Side-chain swaps in a minibinder against a GIY-YIG nuclease family protein

The surface this binder covers lies where a helix of the target meets its C-terminal strand. It is a patch of hydrophobic side chains, bordered by charged residues and exposed backbone. The target is a GIY-YIG nuclease family protein from a Candidatus Bathyarchaeota archaeon, and the 63-residue minibinder lays its first helix across the patch. Every structure and outcome here is a computed prediction, not a lab measurement.

Target sequence: MKGVYTLIINVKKDFKTKIGSLGIIEFKKGVYLYTGSGIGVSSSIEDRIKRHVTRKKKKFWHIDYLLSDDNEAKSIAAVASKSNKAYECLINNLILKHFNGEVLKGFGSSDCFCEAHLIKINNSKINEVISELKIVYMQAKLKPFILTFI

Starting binder: MSAEDRAQVRQLILIRVAIIQAEEGLSDEEAARLVRRAARYTREHGGDGEHPRIVDRVIAAVQ

The two are predicted to dock like this:
Amino acid sequence: MKGVYTLIINVKKDFKTKIGSLGIIEFKKGVYLYTGSGIGVSSSIEDRIKRHVTRKKKKFWHIDYLLSDDNEAKSIAAVASKSNKAYECLINNLILKHFNGEVLKGFGSSDCFCEAHLIKINNSKINEVISELKIVYMQAKLKPFILTFI
Amino acid sequence: MSAEDRAQVRQLILIRVAIIQAEEGLSDEEAARLVRRAARYTREHGGDGEHPRIVDRVIAAVQ
Repeated sequence: MKGVYTLIINVKKDFKTKIGSLGIIEFKKGVYLYTGSGIGVSSSIEDRIKRHVTRKKKKFWHIDYLLSDDNEAKSIAAVASKSNKAYECLINNLILKHFNGEVLKGFGSSDCFCEAHLIKINNSKINEVISELKIVYMQAKLKPFILTFI
Repeated sequence: MSAEDRAQVRQLILIRVAIIQAEEGLSDEEAARLVRRAARYTREHGGDGEHPRIVDRVIAAVQ
């Protein structure tokens, strides 16, 4: 399935970790949202999300460093939608507006000016976060579905 | 399989079933039943190999 997804990441306690070339970054306790896509010729949202929940992997993307088995950050759920178009920037803008979130600049971007891929939010109630993300996806005219990892 | 490996295979089953549900229009009950069948099959026929390949075999066997 080609499409867009937002990963819900829980950080249980404050920690610092190296994020590839970004250096050492501090992550505060709370919920983070990571938006990605699988719309390329050899990519799918299934393959991307499977990689994100696999903690033992070769680190390639910034998100791989954050979600490694040495860190206090874990993927717990996702909201996704089928799409043949790139929706990452639209979803990220709606997330910022809806959640009043804080962007981690430079995270997950190398070439795209609209890449706020990782956003810290203030709501820690996961069922509420899922419901609000579904609203965000519906505002983007998408048909969201939920994945749970626990 | 180790407990850690079982947990990872379960996560991959959940992802695969959610994709099938979205593509095929399964009800929540149908999706939950498919997860339970897949988990049982994995316990009875668990084996060596990459976890994604195990999940593909398991889902094909119980669908």

Each round makes one or more swaps in the parent, meaning the best binder so far, and is judged against it.

1. R10Q + I19L probably improves binding, according to the prediction. Both swaps sit in the first helix. R10 has no steady partner, whereas Q10 rests against the target's I150. L19 keeps isoleucine's contacts with target I45, E46 and F145 and adds M1. Nearby, the binder's Q11 gains a hydrogen bond to the I150 backbone, while its L14 and I15 lose some packing. Neither swap can be credited alone, and both carry forward.

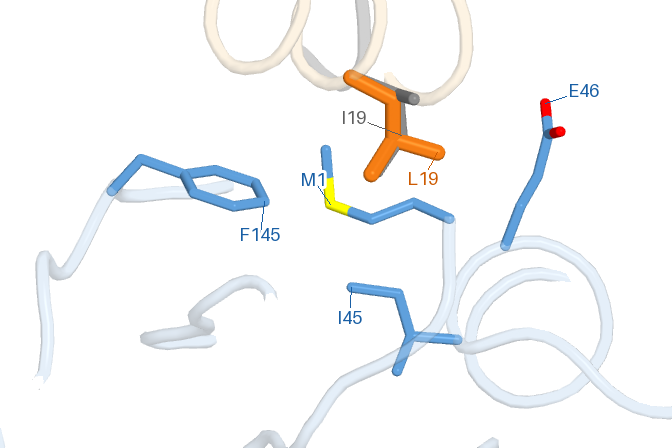
I19L, with the old side chain in gray, the new one in orange, and target M1, I45, E46 and F145 in blue. These views use one predicted model apiece and draw its polar contacts as dashes; the description keeps to bonds found in a majority of the models.

2. With E23A, the binder is expected to bind much less tightly. In the parent, E23 touches the target's M1 and forms a salt bridge with its K82. Alanine has neither that reach nor that charge, which may be why the variant cannot be placed reliably on the target. The parent stays.

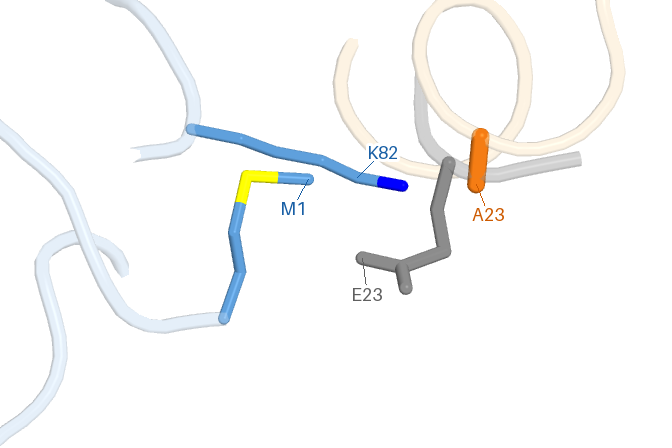
E23A beside target M1 and K82.

3. Next is I15E + E23D. Predicted verdict: a large loss. I15 normally nestles against target I49, K50 and F149, where burying a carboxylate should be costly. D23 keeps glutamate's charge but is one carbon shorter. No convincing complex emerges, and either swap could be responsible.

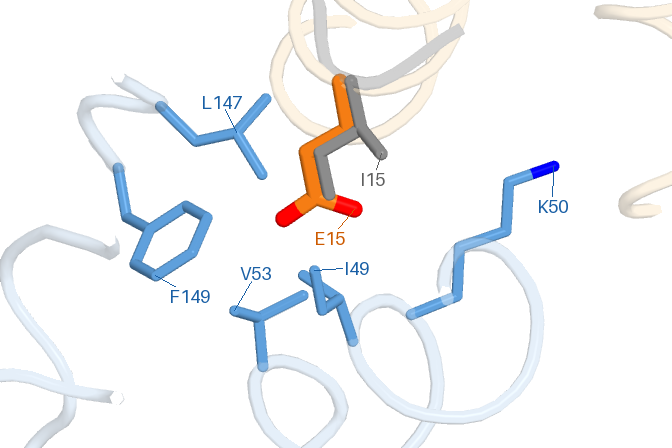
I15E laid onto the parent's pose, near target I49, K50 and F149.

4. Predicted binding strength for Q8L + I15G is far lower than for the parent. Leucine cannot make Q8's hydrogen bond to target T54. Glycine removes the hydrophobic side chain at position 15 and tends to loosen helices. These are inferences, since the variant has no dependable bound structure.

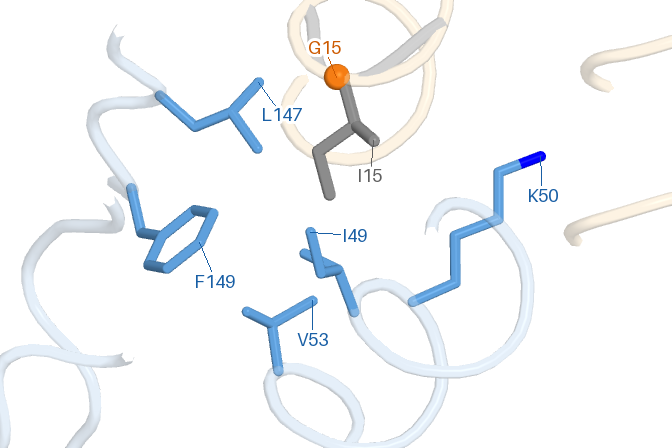
I15G on the parent's pose, facing target I49, K50 and F149.

5. In the I15W + V55M variant, modelled recognition of the target is much poorer. The binder's V55, in the third helix, has no lasting target contact, so suspicion falls on tryptophan being too bulky between target I49, K50 and F149. The binder's placement is uncertain, though, and M55 might also disturb its fold.

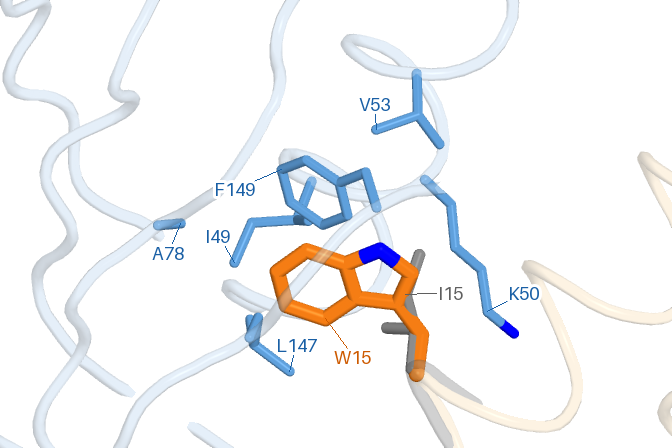
I15W overlaid on the parent's pose, among target I49, K50, A78 and F149.

6. The computed effect of Q8T + Q10V + Q11M + L12G is that binding gets much weaker. The three glutamines supply hydrogen bonds to target T54 and the I150 backbone, along with packing around the target's C-terminus, and L12 leans on its K50. Replacing all four leaves no clear binding mode and no single culprit.

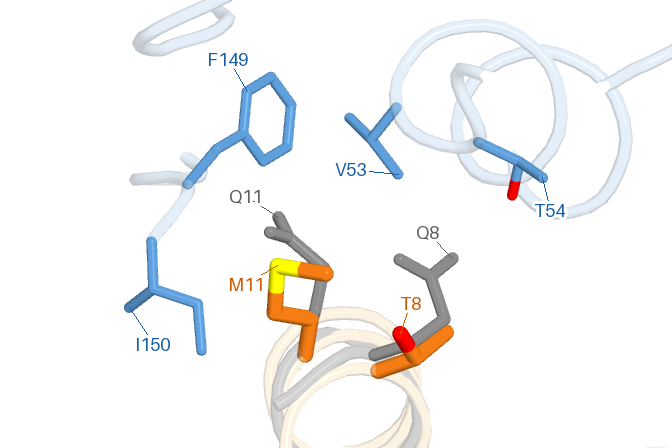
Q11M and Q8T on the parent's pose, with target V53, T54, F149 and I150.

7. Q8F + L14W + A22I + E23K is predicted to impair binding severely. Larger side chains replace Q8 by target T54, L14 near I150 and A22 against F145, while lysine brings a positive charge toward target K82. Crowding and repulsion are both plausible, but there is no trustworthy complex to check.

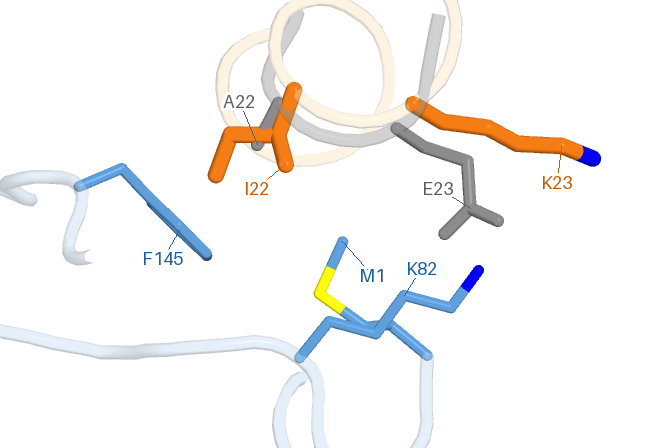
A22I and E23K laid onto the parent's pose, near target M1, K82 and F145.

8. With R53D, the binder is expected to bind about as tightly as before. This third-helix position holds no steady contact with the target as either residue, which likely explains why reversing its charge matters so little. The swap is not kept.

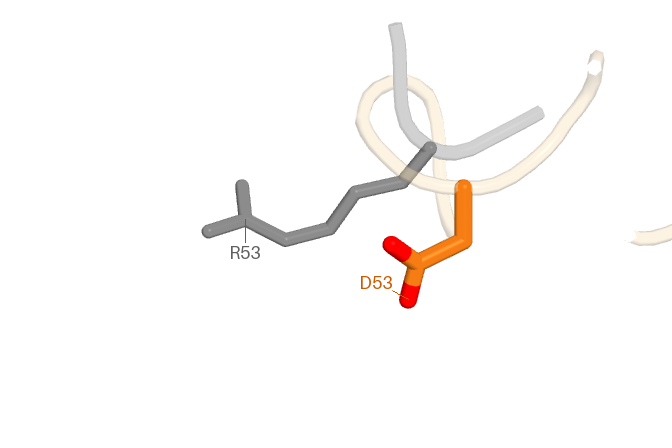
R53D on the binder, with no target residue close enough to draw.

9. For A7I + L12D + L19N + E23I, the computed verdict is a heavy loss. A7 only grazes target I150, but L12 covers K50 and L19 sits among M1, I45, E46 and F145. Making both leucines polar probably sacrifices packing, and I23 cannot form a salt bridge. The variant finds no settled position.

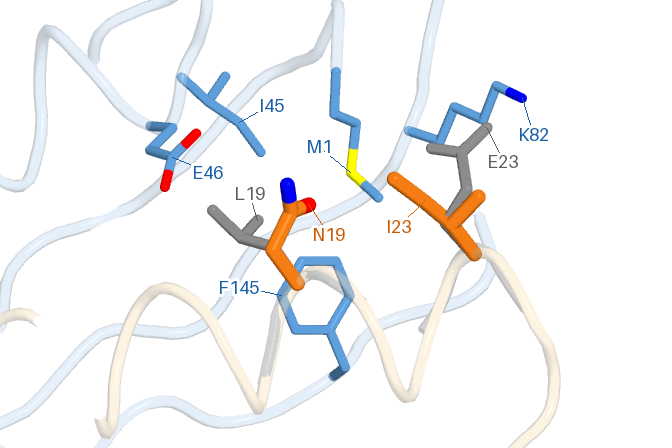
L19N and E23I on the parent's pose, with target M1, I45, E46, K82 and F145.

10. Modelled binding strength for Q10L + Q11M + R16D + E23D falls far below the parent's. R16 pairs with target E46, so aspartate would turn attraction into repulsion there. Q11's hydrogen-bonding amide also goes, Q10's contact with target I150 is altered, and the acid at 23 shortens. Without a reliable structure, these remain possible causes only.

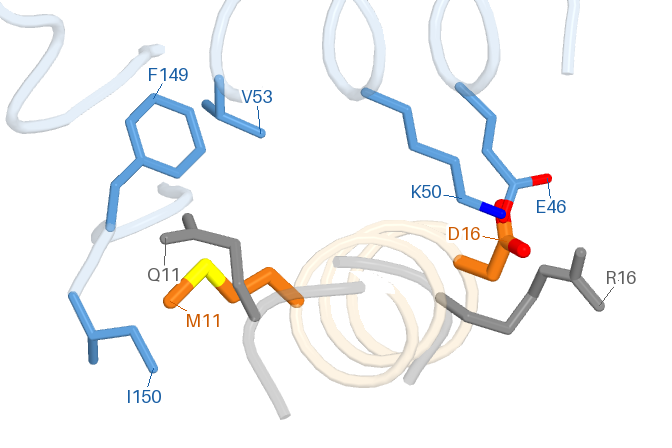
R16D and Q11M overlaid on the parent's pose, near target E46, K50, F149 and I150.

11. In the Q10M + I15Y + R16Q + A18L variant, predicted recognition is far poorer. Q16 gives up the salt bridge to target E46. Y15 and L18 may overfill the spaces where I15 meets target I49 and F149 and A18 meets L147, although how this variant would dock is unresolved.

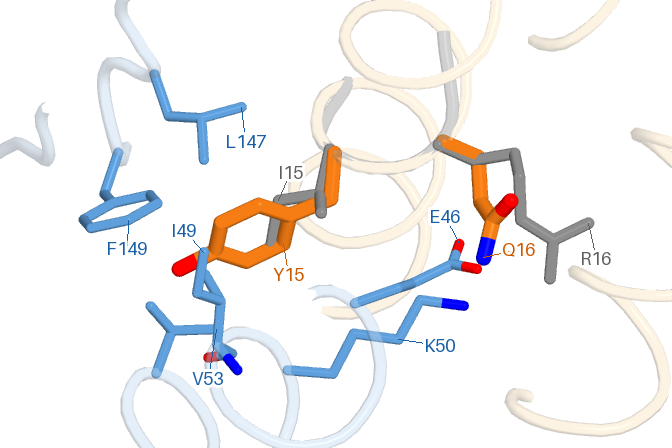
I15Y and R16Q on the parent's pose, beside target E46, I49, K50 and F149.

12. The expected effect of L12F is that binding gets stronger. Both residues lie against target K50, so the contacts alone don't explain the gain. A flat ring may cover more of the lysine's hydrocarbon stem. F12 joins Q10 and L19 in the new parent.

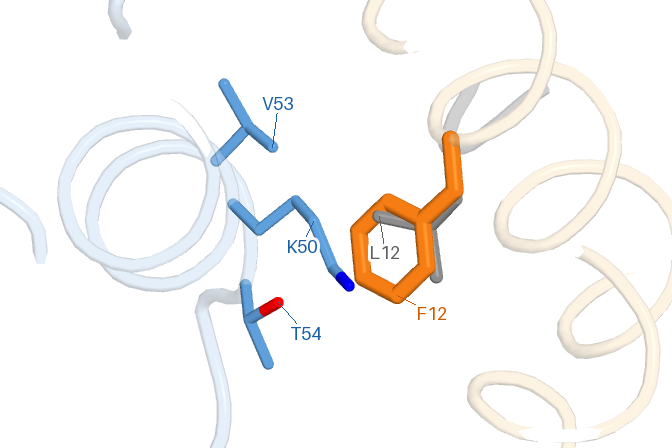
L12F beside target K50, V53 and T54.

13. Q8N + Q11V + I15L + A22N is predicted to impair binding sharply. Q8 only brushes target T54 in this parent, but valine cannot replace Q11's hydrogen bond to the target backbone, and N22 puts a polar group by target F145. L15 stays hydrophobic but branches differently. No credible complex is available to separate these effects.

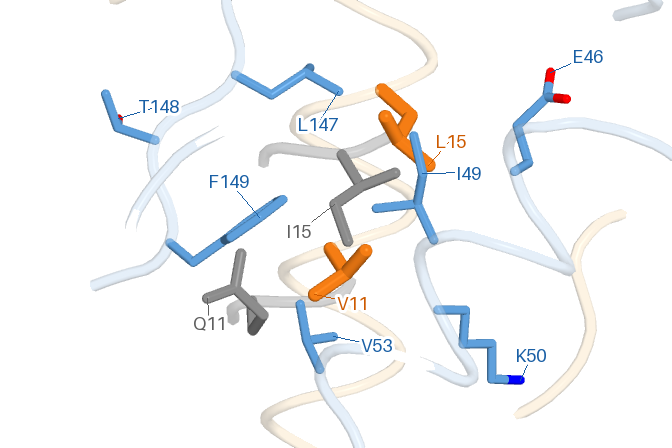
I15L and Q11V with target I49, K50, V53, L147 and F149.

14. With A3P + Q10R + F12L + T42V, the binder is expected to bind much less tightly. R10 loses glutamine's contact with target I150, while L12 still meets K50. Positions 3 and 42, in the first and second helices, have no steady target contact before or after. Undoing two earlier swaps may contribute, as may effects on the fold, but the contacts hardly account for so large a drop.

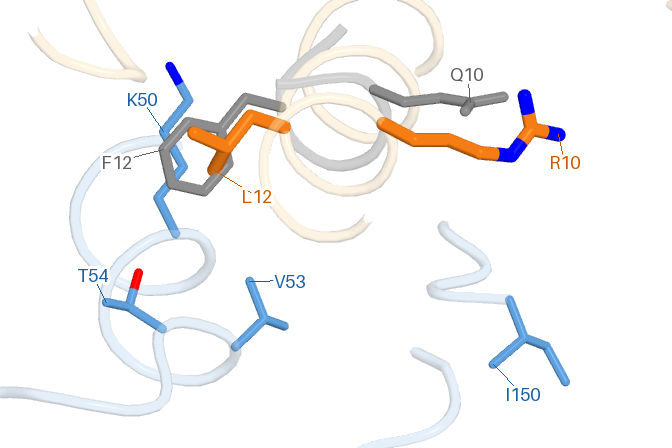
F12L and Q10R near target K50, V53, T54 and I150.

15. Now I15V on its own. Predicted verdict: roughly neutral. Valine keeps the contact with target I49 and trades K50 and F149 for L147. It is hydrophobic and beta-branched like isoleucine, which seems to be enough here. The parent retains I15.

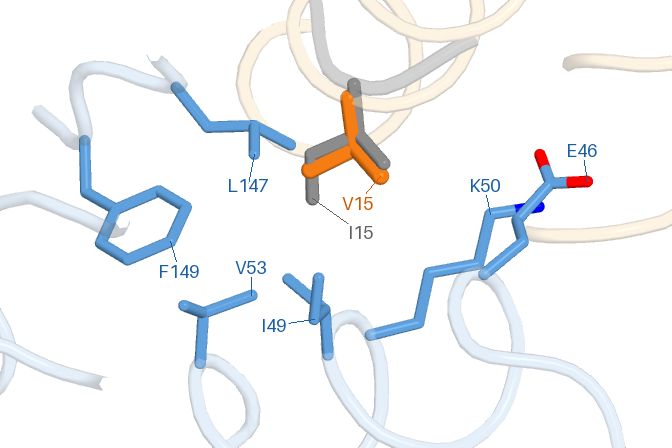
I15V among target I49, K50, L147 and F149.

16. Computed binding strength for F12L + I15V + L19F + V58A is higher than for the parent. F19 keeps leucine's partners and also reaches target I49 and L147. V15 and L12 hold their predecessors' contacts, and third-helix position 58 still has no steady one. The binder's Q8 gains hydrogen bonds to the backbone of target V53 and R55, its Q11 shifts a backbone bond from I150 to F149, and its E23 loses contact with K82. The smaller valine may make room for the ring, but no variant isolates F19. All four swaps are kept.

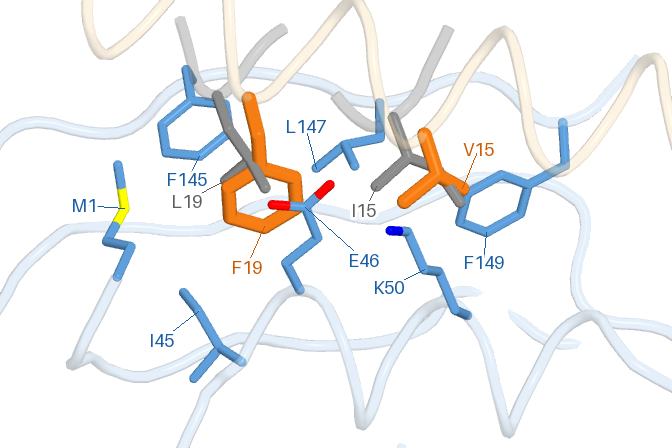
L19F and I15V with target M1, I45, E46, K50, F145, L147 and F149.

The round 16 variant is the best overall and is predicted to bind far better than the start, from which it differs by R10Q + I15V + I19F + V58A.

Final binder: MSAEDRAQVQQLILVRVAFIQAEEGLSDEEAARLVRRAARYTREHGGDGEHPRIVDRAIAAVQ

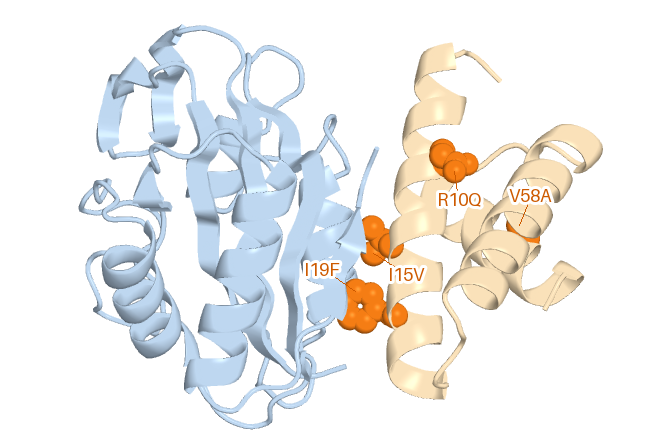
The whole final complex, with the target in pale blue, the binder in pale orange and side chains that differ from the start as orange spheres.

The predictions favor a first helix with a hydrophobic center. Position 19 suits leucine or phenylalanine, whose ring spans the target's helix and strand in the best design. Position 15 suits isoleucine or valine, and alanines at 18 and 22 fit against target L147 and F145. Position 12 wants a hydrophobic residue over target K50: phenylalanine wins as a single swap, although the best design has leucine.

Around that center, the predictions favor glutamines at 8 and 11 to bond with the target backbone, arginine at 16 opposite target E46, and perhaps glutamine over arginine at 10. Glutamate at 23 is worth keeping, since every variant without it fares far worse, even though its salt bridge to target K82 is absent from the final complex.

They disfavor charge, glycine or large aromatics at 15, polar residues at 12 and 19, an acid at 16, and extra bulk at 18 and 22. Those warnings all come from combined swaps, so each is less certain than the one against alanine at 23.